# Side-chain chemistry of a minibinder against the toxin RelE

This site on the bacterial addiction module toxin RelE mixes hydrophobic side chains with polar loops and many charged groups. A binder must cover the nonpolar surface while compensating any polar group it takes out of water. All structures and outcomes here are computed from modelled interfaces, not measured.

Target sequence: MISYERLSTFDKEFKKLFKKYRSLNEDLTVFKDALELFPCGQSNNSQIVNDSGNVKIIKSRLFCRYLRGSTLRIVYAYHQNENLICFLEIYFKGQKENEDRSRIKAYLSELTK

Starting minibinder: ESAAVRALLKELRSYASKKKLTAAERRGFLVVAQKLILLLPPAPGAEPNVDSDDPASTALIKQVWSYERRIEANQ

Co-folded model of the target and the binder:
Amino acid sequence: MISYERLSTFDKEFKKLFKKYRSLNEDLTVFKDALELFPCGQSNNSQIVNDSGNVKIIKSRLFCRYLRGSTLRIVYAYHQNENLICFLEIYFKGQKENEDRSRIKAYLSELTK
Amino acid sequence: ESAAVRALLKELRSYASKKKLTAAERRGFLVVAQKLILLLPPAPGAEPNVDSDDPASTALIKQVWSYERRIEANQ
């Protein structure tokens, strides 16, 4: 069973999106259930953006049923030895081209202290 | 195509063939759809790129959305 954590910045982003897309609580729960079997994914819809041995940073499409497909992106850290996922970022691709690389770098830097 | 992807496609089509789904079955359908999205392989010779408009991924997502709309209309 995977343990789940969330950055406070992710929570702020998620709450903002939830105001517009009320299915997102269920959509995230569905995503977690899928991750239980395929935590890293290896497809055009799930990309490893950083690999630091024990910790992989993954960016994935998140299916949202109110968006006629998926334009949402979710970024998470998978701690393989701990079987833990920390959600780092969620964003709408139409408003943002890529993930916040500074957030990822800061997150990874804190792990090595 | 892996055995896991083939099994998930079969499962997805099984949900889509039913006239009506329970709440639990509808959630099961969405979980299968999300697993397929995570596992759908890239085009031959391509690197994974979540930000590209991959035709196979786009078609799968549209198909899932189409099934979801029909299922919701029948509930």

Each mutant is built on and compared with the template, the best design so far. Mutated residues always belong to the binder.

## E68L

Glu68, in helix 3, lies against target Arg65 and forms a salt bridge with it. The predicted verdict is an improved binder, and E68L enters the template. Leucine keeps the contact without the charge, suggesting that covering arginine's aliphatic stem matters more than the ion pair.

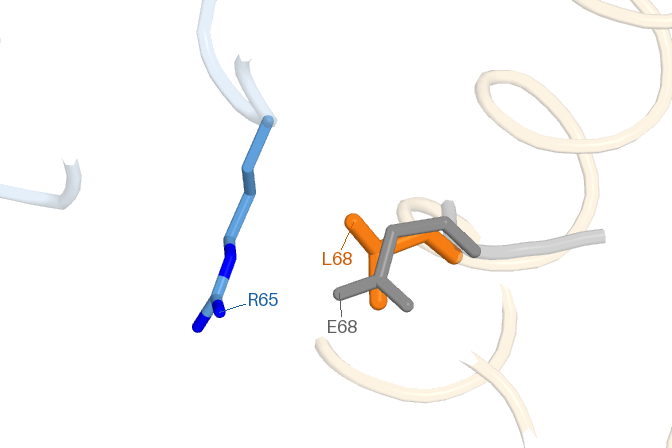
E68L beside target Arg65, with old side chains gray, new ones orange and target residues blue. Here and below, any dashes link polar atoms that lie close in one sampled model; some don't hold up in repeat predictions, and the text doesn't count them.

## D53S+K62R

Neither loop residue Asp53 nor Lys62 in helix 3 touches the target consistently. This mutant behaves in the model as a severely compromised binder. It cannot be placed reliably on RelE, which the earlier contacts do not explain.

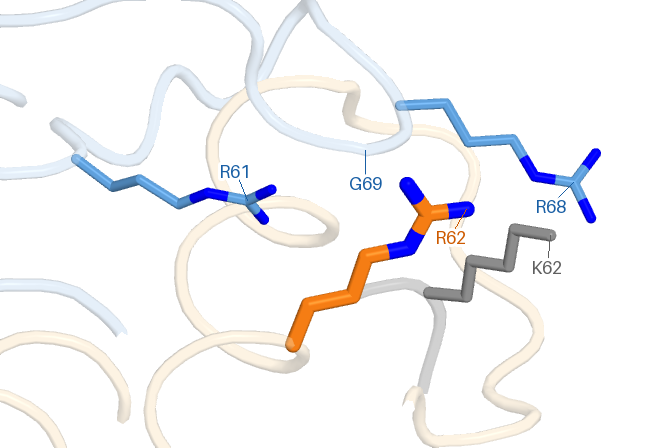
K62R, laid onto the template's pose, near target Arg61, Arg68 and Gly69.

## N49D+W65D

Loop residue Asn49 grazes target Asn44 and Gln47, while Trp65 in helix 3 rests on target Arg68 and hydrogen-bonds to the target's Arg65 backbone. Predicted binding is greatly improved, and both mutations are kept. Asp49 remains peripheral, and Asp65 still meets Arg68 but loses the hydrogen bond. Added negative charge may suit the nearby basic residues, although neither mutation can be credited alone.

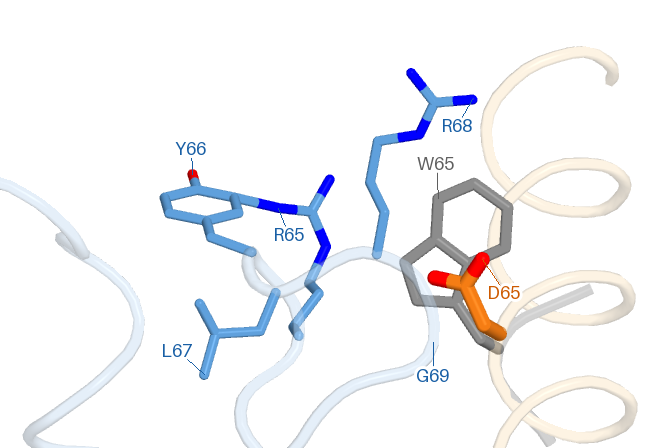
W65D beside target Arg65, Tyr66 and Arg68.

## I37L+D53Y

Ile37, in helix 2, contacts target Phe63 and Asn45, bonding to the latter through its backbone; Asp53 now brushes target Arg61. The pair produces much looser predicted binding. Leu37 retains only Phe63, and Tyr53 finds no stable partner. Isoleucine's branching may fit better, but either mutation could be responsible.

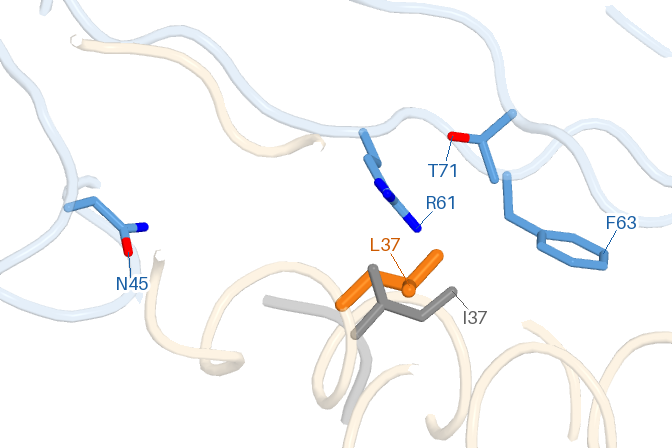
I37L among target Asn45, Arg61, Phe63 and Thr71.

## S57R

Ser57, in helix 3, hydrogen-bonds to target Asn44 and Asn45. The computed verdict is a badly impaired binder. Arginine still bonds to Asn44 but loses the Asn45 bond and presses against target Arg61, so bulk and charge repulsion are likely causes.

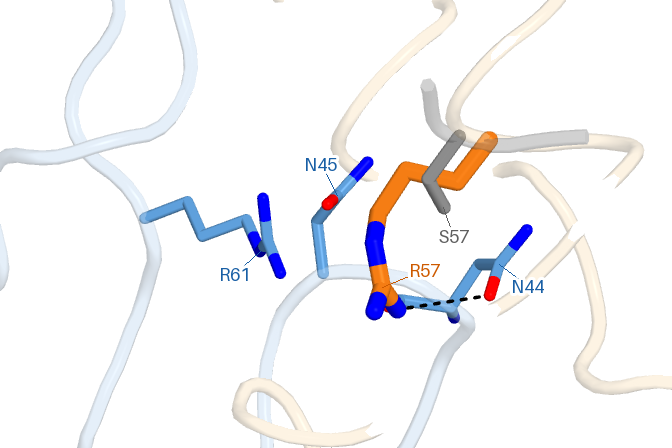
S57R with target Asn44, Asn45 and Arg61.

## L38W

Leu38, in helix 2, nestles against target Phe31 and Ala34, its backbone bonding to target Ser43. L38W is modelled as a heavily compromised binder. No dependable binding mode emerges, probably because the indole is too large for this hydrophobic recess.

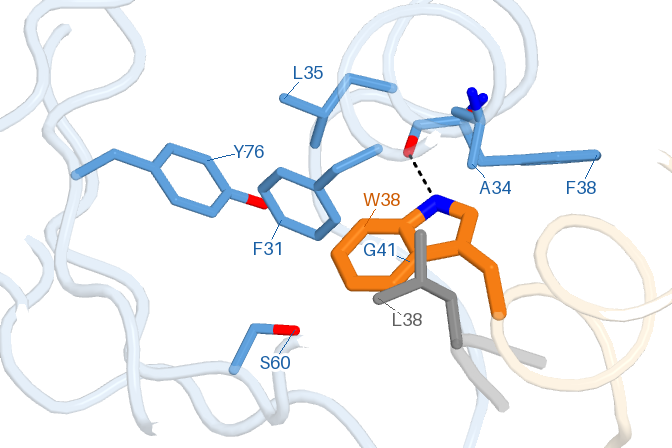
L38W near target Phe31, Ala34, Leu35 and Phe38.

## L36A

Leu36, in helix 2, makes no lasting contact with RelE. Predicted binding is improved, and L36A joins the template. Alanine makes no contact either, so the interface offers no explanation; an effect on the binder's own helix is possible.

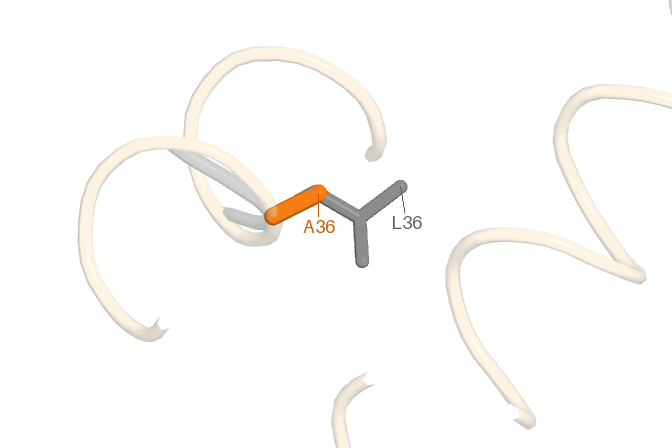
L36A, with no target residue close enough to draw.

## I61K

Ile61, in helix 3, sits against target Arg61, Gly69 and Thr71. I61K gives far looser computed binding. The model no longer settles on an arrangement, plausibly because a positive charge replaces nonpolar packing beside an arginine.

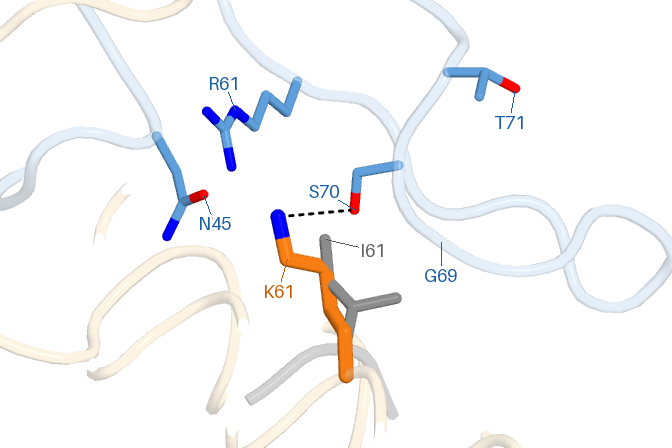
I61K near target Arg61, Gly69, Ser70 and Thr71.

## L30R+L68F

Leu30, in helix 2, touches target Val30 and Phe63, and Leu68 touches target Phe63 and Arg65. The predicted verdict is a strongly impaired binder. Arg30 gains a salt bridge to target Glu26 but approaches the like-charged Arg65, and both new residues lose Phe63. Uncovering that ring may be the shared cost.

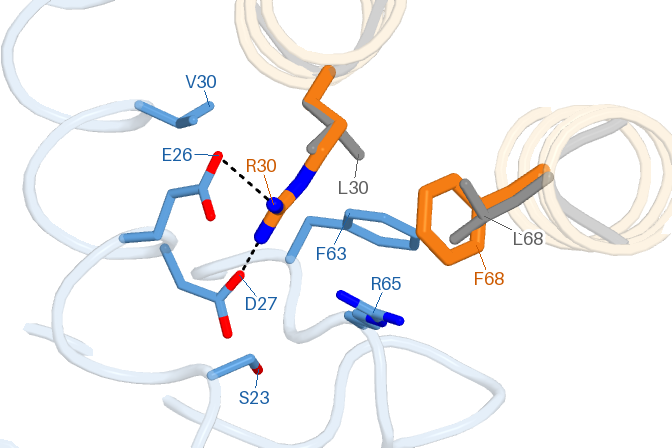
L30R+L68F around target Glu26, Val30, Phe63 and Arg65.

## S57T

Ser57 bonds to target Asn44 and Asn45. S57T is expected to bind about as well as the template, which stays unchanged. Threonine keeps both bonds and adds contact with Asn45 and target Arg61, so a small hydroxyl residue appears sufficient.

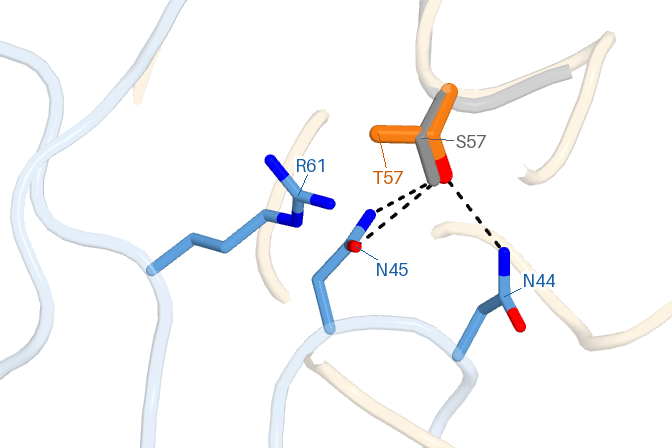
S57T with target Asn44, Asn45 and Arg61.

## I37V+D51E

Ile37 contacts target Asn45 and Phe63; loop residue Asp51 forms salt bridges with target Lys59 and Arg73 and touches target Lys93. Predicted binding is impaired. Val37 gives up Asn45 for target Arg61 and Thr71, while Glu51 keeps both bridges but trades Lys93 for target Tyr91 and Glu97. Binder Leu38 also loses target Phe31 and Ser43, suggesting that the pair shifts helix 2.

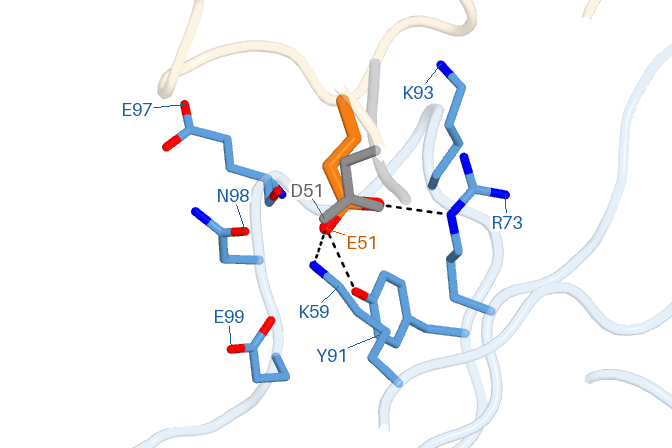
D51E among target Lys59, Arg73, Tyr91, Lys93 and Glu97.

## K35R+V50P

Lys35, in helix 2, touches target Ala34. Loop residue Val50 lies along the target's Asn45–Gln47, Lys59, Ser60 and Arg73, with backbone bonds to Gln47, Arg61 and Arg73. The pair produces equivalent predicted binding and is not adopted. Arg35 adds a bond to the target's Asp33 backbone, while Pro50 covers less surface and loses the Gln47 bond.

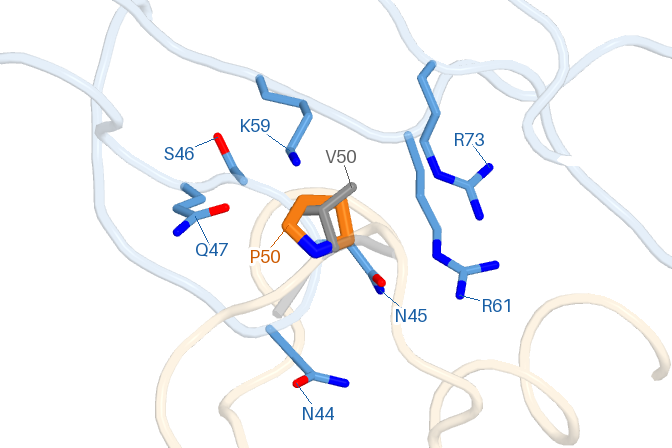
V50P near target Asn45, Gln47, Lys59, Arg61 and Arg73.

## V50P

Val50, with those same contacts, is now mutated alone. The computed verdict is an equivalent binder, leaving the template as it is. Proline lacks a backbone NH and loses the bond to target Gln47 but keeps those to Arg61 and Arg73; a stiffer loop may offset the loss.

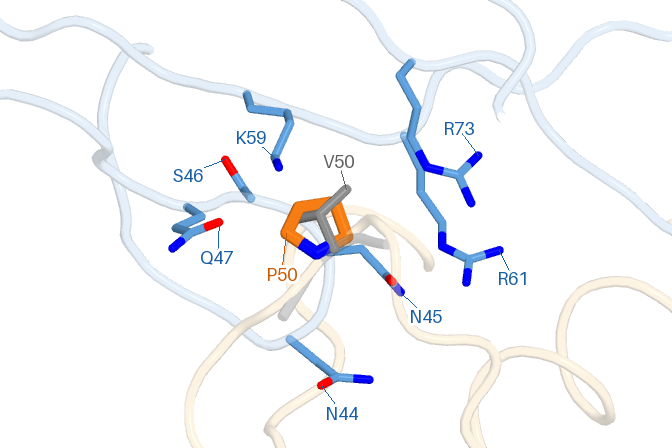
V50P alone, near target Gln47, Lys59, Arg61 and Arg73.

## S2T

Ser2, at the binder's N-terminus, has no regular partner on RelE. S2T is modelled as equivalent to the template and is not kept. Threonine likewise stays off the interface.

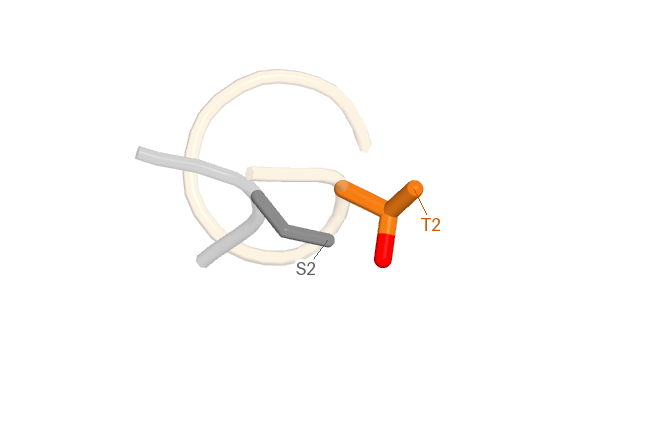
S2T, with no target residue within drawing range.

## K35L+V50P

Lys35 touches target Ala34, and Val50 lies against the target strands bearing Gln47 and Lys59. Predicted binding is improved, and both mutations enter the template. Leu35 meets target Leu37, while Pro50 keeps its backbone bonds to target Arg61 and Arg73. Since V50P alone is neutral, the gain probably comes from the leucine's hydrophobic contact, at least alongside Pro50.

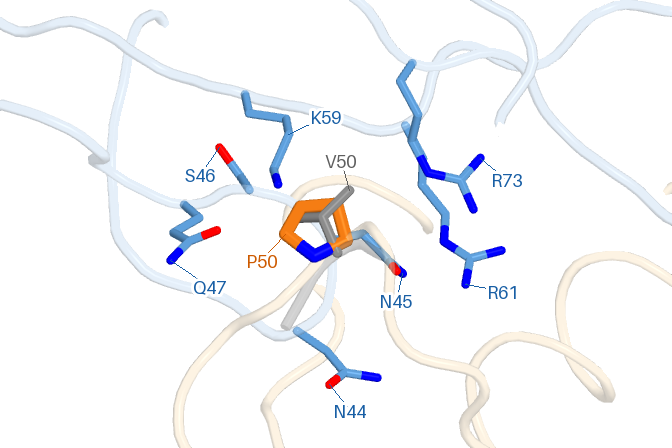
V50P in the double mutant, near target Ser46, Gln47, Lys59 and Arg73.

## I37Y+L39V

Ile37 contacts target Asn45 and Phe63, and Leu39, in helix 2, rests on target Phe38. Together the mutations give much looser predicted binding. Val39 still reaches Phe38; Tyr37 keeps Phe63 and the backbone bond to Asn45 but otherwise exchanges Asn45 for target Ser70. The ring may crowd the site, though the shorter valine could also contribute.

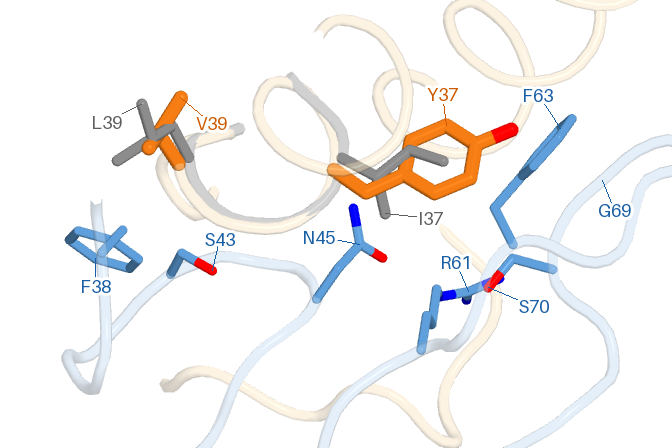
I37Y+L39V near target Phe38, Asn45, Phe63 and Ser70.

## Q34L

Gln34, in helix 2, lies against target Phe31 and Ala34 and hydrogen-bonds to the backbone of target Arg61 and Phe63. The predicted verdict is a severely impaired binder. Leucine adds contact with target Val30 but cannot make either bond, probably leaving those backbone groups covered and unsatisfied.

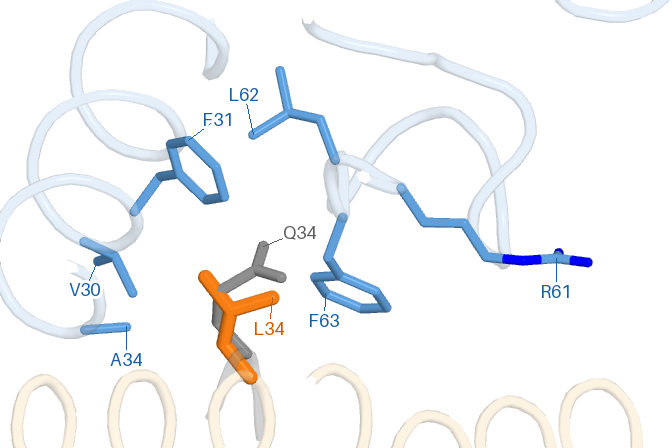
Q34L among target Val30, Phe31, Ala34, Arg61 and Phe63.

## R26Q

Arg26, in helix 2, forms a salt bridge with target Glu26 but lies near target Arg65. R26Q behaves as an equivalent binder in the model and is not retained. Glutamine has no persistent contact, so the lost attraction and repulsion may roughly cancel.

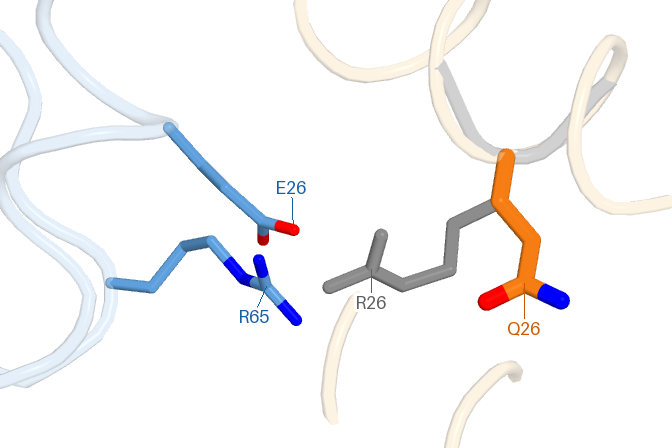
R26Q near target Glu26 and Arg65.

## The best design

The final template carries K35L+L36A+N49D+V50P+W65D+E68L and is predicted to bind far better than the starting design, with a confidently modelled interface.

Final sequence: ESAAVRALLKELRSYASKKKLTAAERRGFLVVAQLAILLLPPAPGAEPDPDSDDPASTALIKQVDSYLRRIEANQ

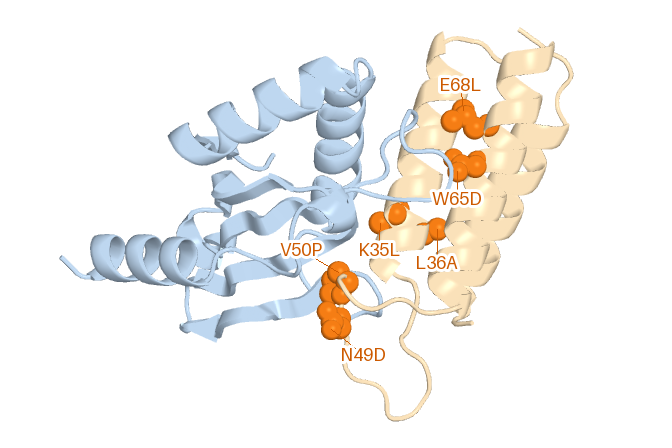
The final complex, with the target pale blue, the binder pale orange and side chains changed from the start as orange spheres.

## What the target favors

The predictions favor medium-sized aliphatic residues on the binder: Leu38 against target Phe31, Ile61 beside target Arg61, Leu35 against target Leu37, and Leu68 over target Phe63 and Arg65. Binder Leu30 and Ile37 also seem worth keeping, although they are only ever mutated in pairs.

The favored polar anchors are binder Gln34, which satisfies the target backbone, and serine or threonine at binder position 57, facing target Asn44 and Asn45. Binder Asp51 pairs with target Lys59 and Arg73, and valine or proline suits binder position 50. Asp49 and Asp65 in the binder are favored as a pair, as is Ala36 for reasons that remain unclear.

The models argue against positive charge beside target Arg61, a large aromatic at binder position 38, and trading Gln34's hydrogen bonds for hydrophobic contact. Salt bridges at binder positions 26 and 68 appear dispensable.